Design of a minibinder against a PemK/MazF family toxin

The surface considered here poses a mixed chemical problem. Greasy and aromatic side chains lie beside exposed backbone that can still form hydrogen bonds, and a cluster of positive charges borders them. A binder must therefore bury nonpolar surface without leaving polar groups unsatisfied, and must place any charge with care. The target was a type II toxin-antitoxin system toxin of the PemK/MazF family from Methylocystaceae, a family whose best-known members cut RNA. Structures and binding effects alike were computed, not measured, and would need experiments to confirm them.

Target sequence: MTRYAPGDVVVVPFPYSDRFAEKRRPALVVSNDEVMSAGFLWLVMITTAQNSGMEQDIIIEDLSAAGLSRPSIVRPVKIANVEPSRIVRRAGRLGAEQAEAVFAAVRSFIGRDRPKPRKGAS

Starting minibinder, 63 residues: MSEKDKEAIKKYKEIIKKNPELAYQVSNYKMVDYLYDKGIITEEEAEVFESILDILAKYLGMN

Computed backbone of the complex, before any changes:
């Protein structure tokens, strides 16, 4: 099984749809080896810069290192979970400084205020 | 990774198999609460998704 590390830029089928019509999209691996060994990856979706508008978006500085040819952003609020076998290929890597910025944004987004989402239950 | 975490991942995979779109919606605790409030997921499923977010927070970043 090909192993992926945090900071890797990968190509993944997207979206999951009932019609199984899929496009291949770039995404950033944000989960570590422990999660991958359990058969699971966390990805943050990458999209073109013209889709920008989210405060936490990170503009990719070194497109060549990331294996990308168009101005692109990493969007920390667009997290996806896939099995590693869904990955089409590794395209490149995000620079370490930008990768850490994405990891921090994801931590902030998912763990804000450490509240338990209330069951609501009514 | 604990056995509790592994069990949560197993349950998560079963939920996603039934409804693959949820793999793109479980992004933060607020979204889980929204999905529950709208009746899209059960309370049991919401607890699984919260556990998955806990796992992400624990294992996020460098190896």
């Amino acid at each position: 099984m090909t192993r992926y590390a945090p900071g890797d830029v990968v190509v993944v089928p997207f979206p999951y749809s009932d019609r199984f019509a899929e496009k291949r999209r770039p995404a950033l691996v944000v989960s570590n080896d422990e999660v991958m060994s359990a058969g699971f990856l966390w990805l943050v979706m990458i999209t073109t810069a013209q889709n920008s508008g989210m405060e936490q978006d990170i503009i990719i500085e070194d497109l060549s290192a990331a294996g990308l040819s168009r101005p692109s952003i990493v969007r920390p609020v667009k997290i996806a979970n896939v099995e590693p076998s869904r990955i089409v290929r590794r395209a490149g890597r995000l620079g370490a400084e930008q990768a850490e910025a994405v990891f921090a944004a994801v931590r902030s987004f998912i763990g804000r205020d450490r509240p338990k989402p209330r069951k609501g239950a009514s | 990774m604990s056995e509790k975490d592994k069990e949560a991942i197993k349950k998560y995979k079963e939920i996603i198999k039934k409804n693959p779109e949820l793999a793109y919606q479980v992004s933060n605790y607020k979204m889980v609460d929204y999905l529950y409030d709208k009746g899209i997921i059960t309370e049991e499923e919401a607890e699984v998704f919260e556990s998955i977010l806990d796992i992400l927070a624990k294992y996020l970043g460098m190896n």

In the starting model, the binder's helix 1 placed Y12 against F40 and N81 of the target, and K13 near A38 and G39. Helix 2 and the loop after it faced F14, A80 and F109. On helix 4, I52 and L56 covered W42, while Y59 lay against N32, E34 and V35. The C-terminal loop put L60 among V30, F103, V106 and R107. Each design below was compared with the template, meaning the best design found up to that point.

The first design carried M1E + P20A + E21D. In the template, M1 packed against V35 and A38 of the target and its backbone hydrogen-bonded to E34; P20 had no steady contact, and E21 only grazed Y16. The combination was predicted to bind worse, and the template was kept. No reliable pose was obtained, so the new contacts are unknown. One plausible factor is that M1E put a negative charge near the target's own E34.

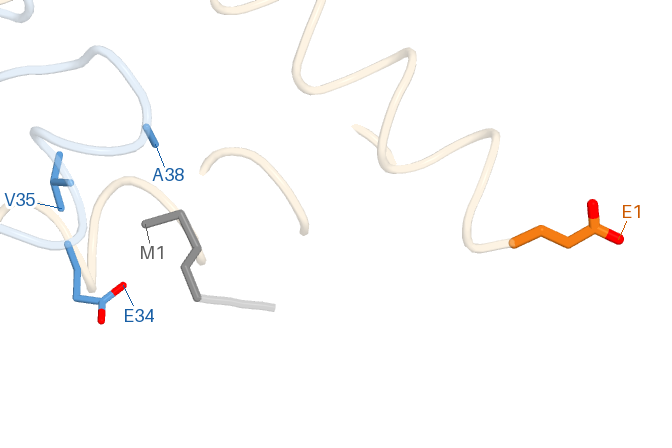
Close-up of M1E laid onto the earlier design's pose, with the old side chain gray, the new one orange and target residues E34, V35 and A38 blue. The close-ups each come from a single predicted structure, whose polar contacts are dashed; the text follows the consensus of the predictions, so the two can differ.

P20I + I55E + L56A came next, two of the three lying on helix 4. There L56 packed on W42 and I110 of the target, I55 lightly touched V35, and P20 again had no steady partner. The design was predicted to be strongly deleterious and was dropped. Its pose was also unreliable, but the likely cost was nonpolar: L56A removed most of a side chain that had covered W42 and I110.

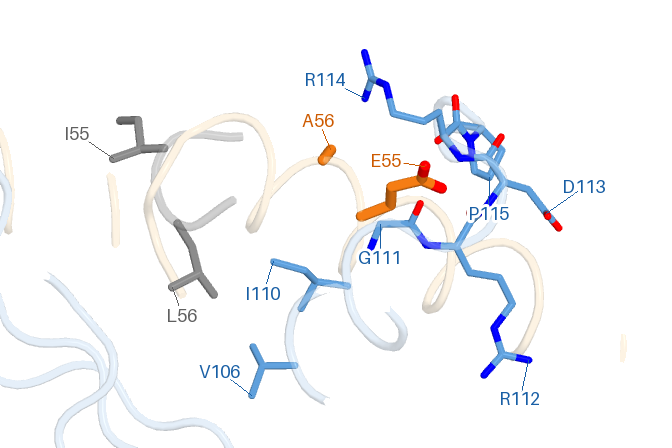
Close-up of L56A and I55E laid onto the earlier design's pose, with target residues V106, I110, G111, R112, D113, R114 and P115.

The third design combined Y24W + Y29R + L53D. Y24 had packed on F14 and A80 and hydrogen-bonded through its side chain to the backbone of P13; Y29 had covered I110 and G111, and L53 had brushed W42. By the score the design was inferior, so the template stood. Without a dependable pose the three effects cannot be separated, though Y29R and L53D both put charge where the binder had faced largely nonpolar surface.

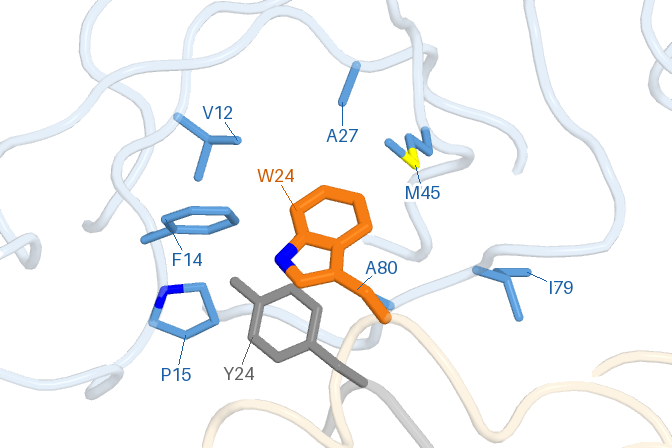
Close-up of Y24W, with target residues V12, F14, P15, A27, M45, I79 and A80.

L60I was tested alone. L60, in the C-terminal loop, sat among V30, F103, V106 and R107 of the target. The replacement was predicted to be neutral, and the template did not change. I60 kept all four packing contacts and its backbone gained a hydrogen bond to R107, while S27 and N28 lost contacts with F109 and I110. The two side chains are similar in size and equally nonpolar, which fits the small effect.

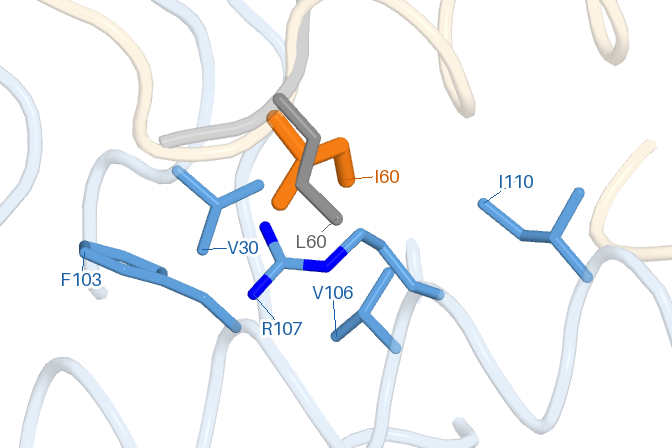
Close-up of L60I, with target residues V30, F103, V106, R107 and I110.

K13H + A23V altered two neighboring helices. K13 had hydrogen-bonded to the backbone of A38 and G39, and the backbone of A23 had hydrogen-bonded to N81. The pair was predicted to boost binding and became the template. H13 now packed on Y16, F40 and N81 and hydrogen-bonded to Y16 and N81, while V23 packed on A80. The backbone bonds at position 23 and Y12's contacts with F40 and N81 were lost. An aromatic ring that can also hydrogen-bond plausibly suited this mixed patch, but V23 may have shared in the gain.

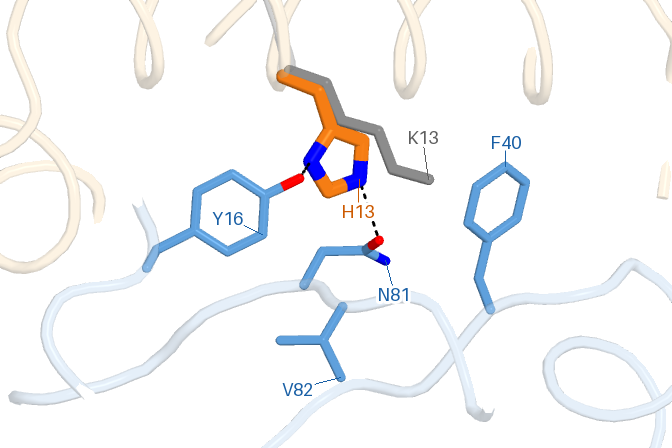
Close-up of K13H, with the old binder laid onto the new pose and target residues Y16, F40, N81 and V82.

E50Q + M62E + N63F followed. E50, on helix 4, had formed salt bridges with R114 and R118 of the target; M62 had packed on P6, and N63 had touched N32 only lightly. This design was predicted to bind far worse and was not carried forward. No trustworthy pose was available. E50Q removed the charge that had paired with two arginines, a probable though unisolated contributor.

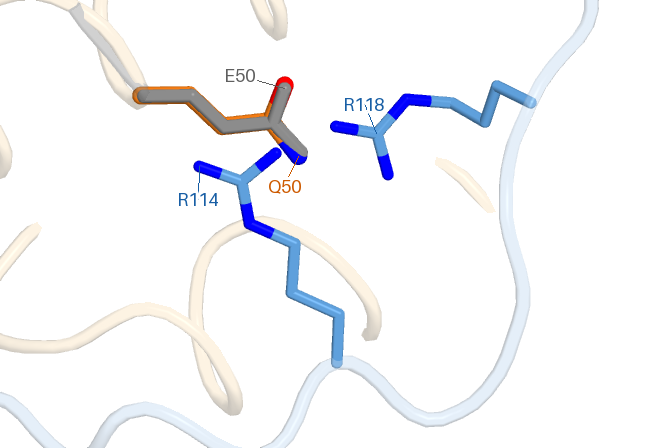
Close-up of E50Q laid onto the earlier design's pose, with target residues R114 and R118.

M62Y was a single replacement in the C-terminal loop, where M62 packed on P6. It was predicted to be beneficial and was adopted. Y62 kept P6 and added E100 and F103, whereas I52 lost its packing on W42 and the backbone of L60 its bond to R107. A larger aromatic side chain probably covered more of this shallow, partly nonpolar patch. Since nothing else was changed, the gain belongs to this position.

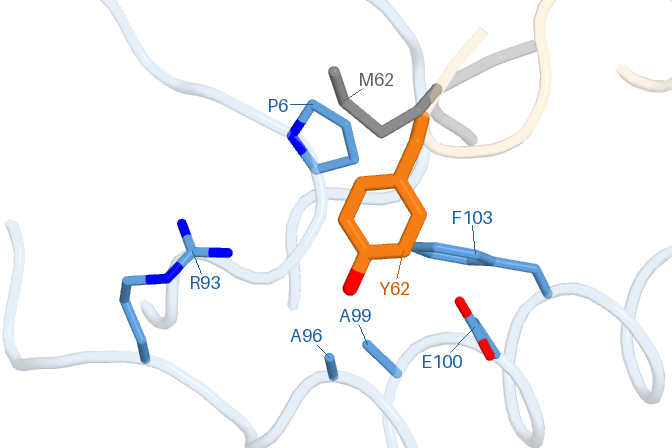
Close-up of M62Y, with target residues P6, R93, A96, A99, E100 and F103.

The next design joined S27N + Y36W + E50Y. In the current template S27 packed on V77, Y36 packed on R118, and E50 merely skimmed K116, its earlier salt bridges no longer present. The set was superior by the score and was retained. N27 hydrogen-bonded through its side chain to the backbone of V77, W36 stayed on R118, and Y50 packed on R114, to which the binder's E47 now formed a salt bridge. The asparagine offered a polar group within reach of exposed backbone, a reasonable source of some of the gain, though no single replacement can be credited.

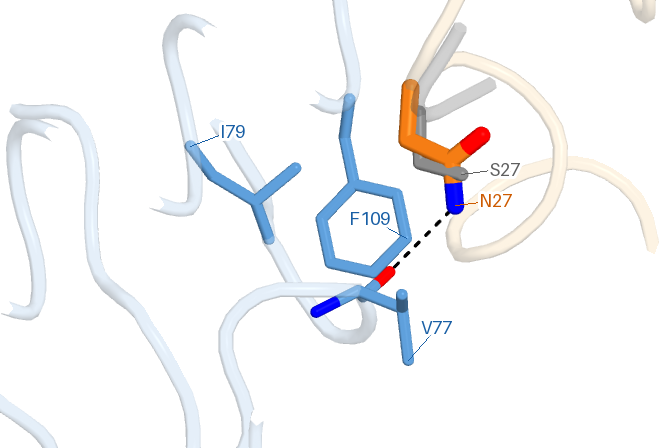
Close-up of S27N, with target residues V77, I79 and F109.

A46W was also made alone. A46, on helix 4, had no steady contact with the target. Binding was predicted to improve, and the tryptophan was carried forward. W46 packed on P117, although Y24 lost M45, and Y29 lost D113 and R114. Proline commonly packs well against aromatic rings, so the new contact may have outweighed those losses.

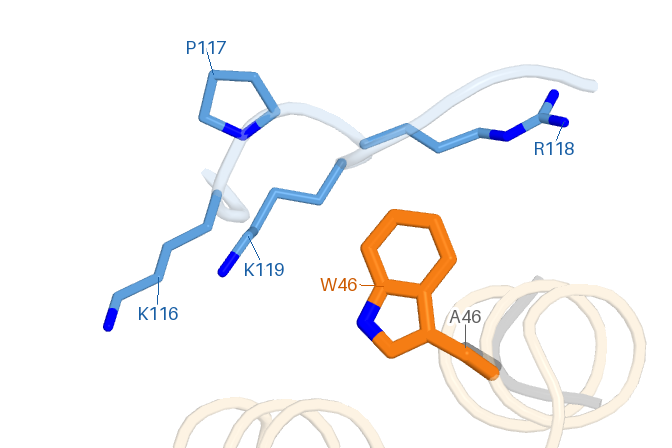
Close-up of A46W, with target residues K116, P117, R118 and K119.

N27P + I52M + G61S was tried on this template. N27 hydrogen-bonded to the backbone of V77 and packed on F109, I52 grazed W42, and the backbone of G61 hydrogen-bonded to that of V30. The design was predicted to diminish binding severely and was set aside. M52 packed on W42 and N81, and S61 reached P6 while keeping its backbone bond, yet P27 retained only the packing on V77. Proline's side chain cannot replace asparagine's hydrogen bond, which may explain part of the loss.

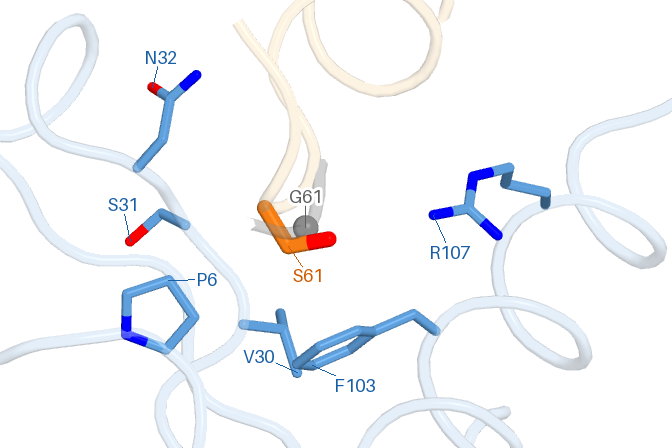
Close-up of G61S, with target residues P6, V30, S31, N32, F103 and R107.

H13S + N27V + N63T came after it. H13 packed on F40 and N81 and hydrogen-bonded to N81, N27 held the backbone of V77, and N63 lay loosely beside N32. The result was predicted to be much worse, and the template remained. The pose was not dependable. Serine can still hydrogen-bond but lacks the ring that had covered F40, and valine cannot make the side-chain bond of N27; either could have contributed.

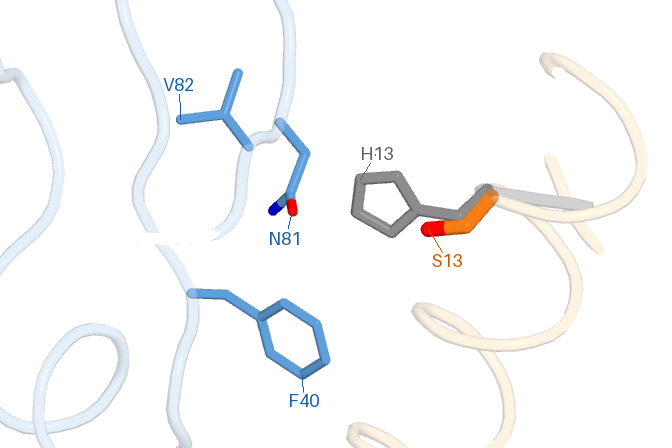
Close-up of H13S laid onto the earlier design's pose, with target residues F40, N81 and V82.

E21K + Y24W + A57L revisited helix 2 and added a change on helix 4. E21 had no steady contact, Y24 packed on F14 and K78, and A57 slightly touched I110. Together they were predicted to bind better and became the template. K21 still found no steady partner, but W24 extended its packing to I79 and A80, and L57 packed on R107 and I110. The larger nonpolar surface at positions 24 and 57 is the likeliest source of the gain. Y24W had appeared earlier in a weaker design, but beside two newly charged residues.

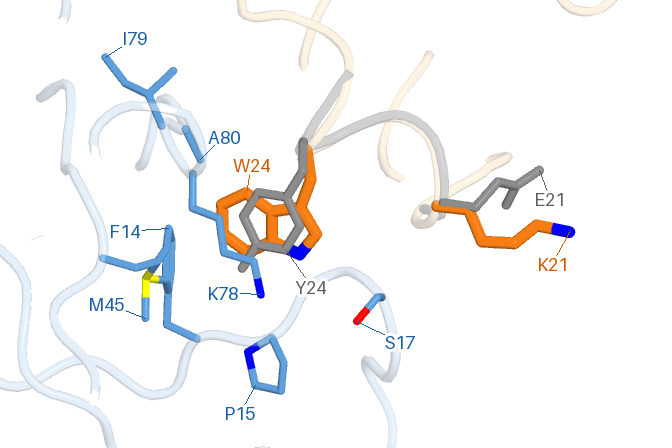
Close-up of Y24W and E21K, with target residues F14, P15, S17, M45, K78, I79 and A80.

W24I + Y59F tested two aromatic positions. W24 packed on F14, K78, I79 and A80; Y59 packed on N32, E34 and V35, with a backbone-to-backbone hydrogen bond to N32. By the score the pair was far inferior, and neither was kept. I24 lost I79 and A80, as expected of a smaller side chain, while F59 preserved every listed contact. Elsewhere, Y12 lost its hydrogen bond to the backbone of N81. The contacts therefore point toward position 24, without excluding a cost at Y59.

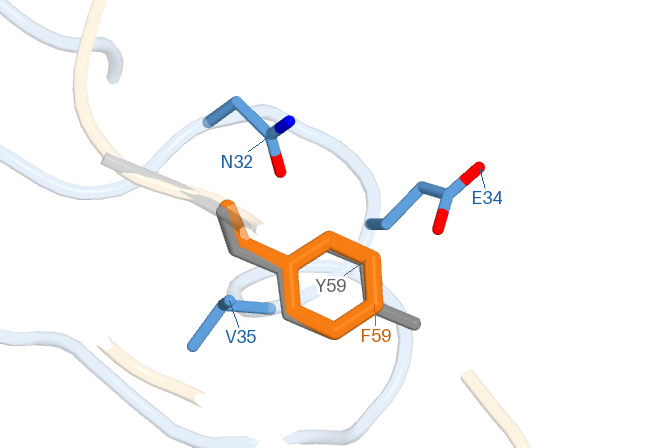
Close-up of Y59F, with target residues N32, E34 and V35.

K6N + Y12L + Y29F followed. K6 packed on A38, Y12 hydrogen-bonded through its side chain to the backbone of N81, and Y29 packed on I110, R114 and P115 while its backbone bonded to that of I110. The design was predicted to be highly deleterious, leaving the template in place. No confident model showed what replaced these contacts. Leucine has no hydroxyl with which to keep the Y12 bond, so that loss probably mattered.

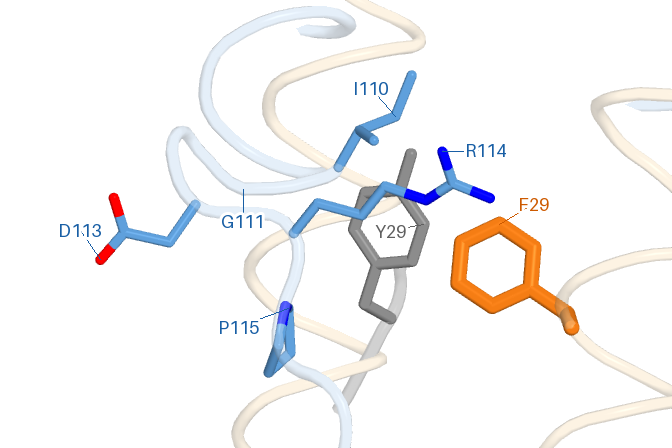
Close-up of Y29F laid onto the earlier design's pose, with target residues I110, G111, D113, R114 and P115.

E43D + Y59W returned to position 59. E43 had no steady contact, and Y59 made the contacts described above. Binding was predicted to fall sharply, and the template was kept. W59 still packed on N32, E34 and V35 but lost the backbone bond to N32. The whole pose shifted, and K6, I9 and V23 each lost a contact. The bulkier ring may have fitted poorly beside N32, though E43D was changed as well.

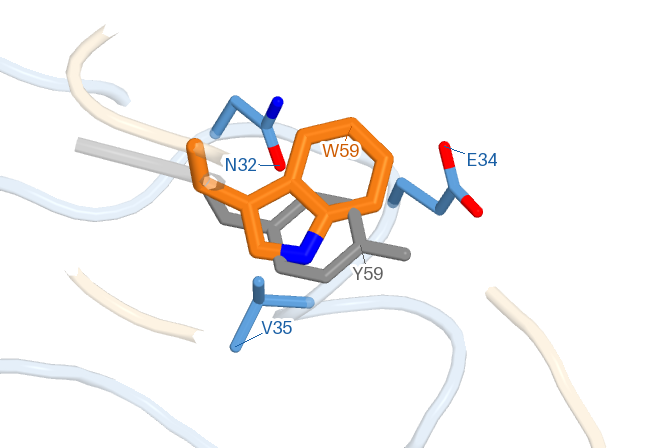
Close-up of Y59W, with target residues N32, E34 and V35.

V23L + D33N + L53K was built on the same template. V23 packed on Y16 and A80, D33 skirted P115, and L53 packed on I110. The combination was predicted to bind far worse and was rejected. L23 kept both contacts and N33 changed little, but K53 scarcely touched I110, and N27, N28 and Y29 lost bonds or packing nearby. A charged lysine is a poor substitute for leucine against a nonpolar isoleucine, which offers a likely partial reason.

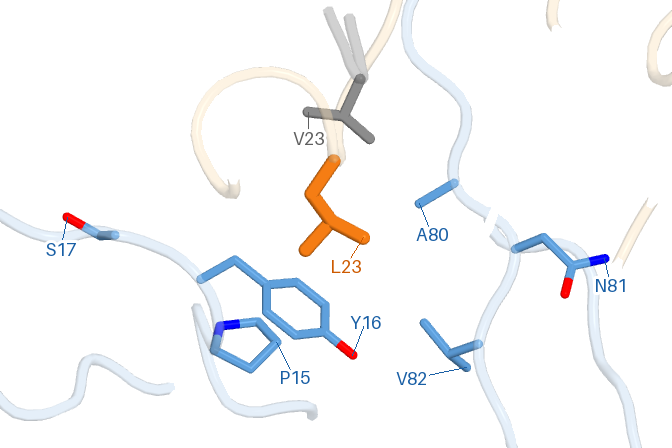
Close-up of V23L, with target residues P15, Y16, S17, A80, N81 and V82.

No later design displaced the one that introduced E21K + Y24W + A57L, which was thus the overall best. It was predicted to bind far better than the starting design, with a confidently modeled interface.

Final sequence: MSEKDKEAIKKYHEIIKKNPKLVWQVNNYKMVDYLWDKGIITEEEWEVFYSILDILLKYLGYN

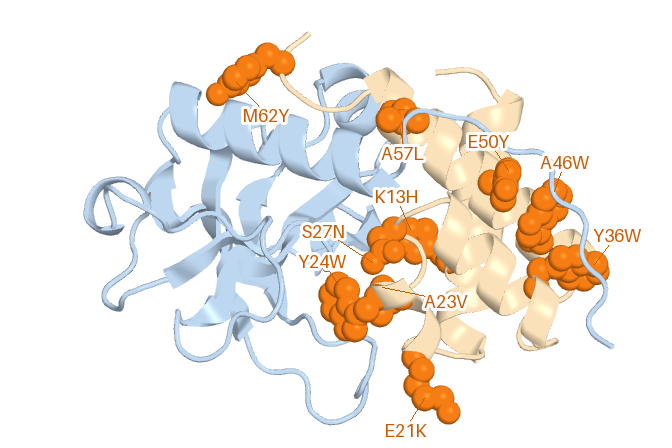
The whole final complex, with the target pale blue, the binder pale orange and the side chains that differ from the start shown as orange spheres.

Taken together, the predictions favor a binder that covers this target with large nonpolar and aromatic side chains and meets its exposed backbone with a few polar groups. The clearest evidence comes from single replacements: tyrosine at position 62, against P6, E100 and F103, and tryptophan at 46, against P117. At position 60, leucine and isoleucine served about equally well.

Other preferences rest on combined changes and are less certain. Tryptophan at 24 appears suited to F14, K78, I79 and A80, and leucine at 53, 56 and 57 to the surface around I110. Histidine at 13 is favored where F40 meets N81, and asparagine at 27 where the backbone of V77 is open. Tyrosine seems worth keeping at 12, 29 and 59, since every design that changed one of them was predicted to be worse. Valine at 23 belonged to a favorable pair, while leucine there appeared only in a much weaker design.

The predictions advise against charge facing I110, against trimming the large side chains that cover W42 and I110, and against proline or valine at 27. Near the arginines, acidic residues can help, as D54 does with R114 in the final model, but position 50 also accepted tyrosine within a favorable set. Charge there is thus one option, not a requirement.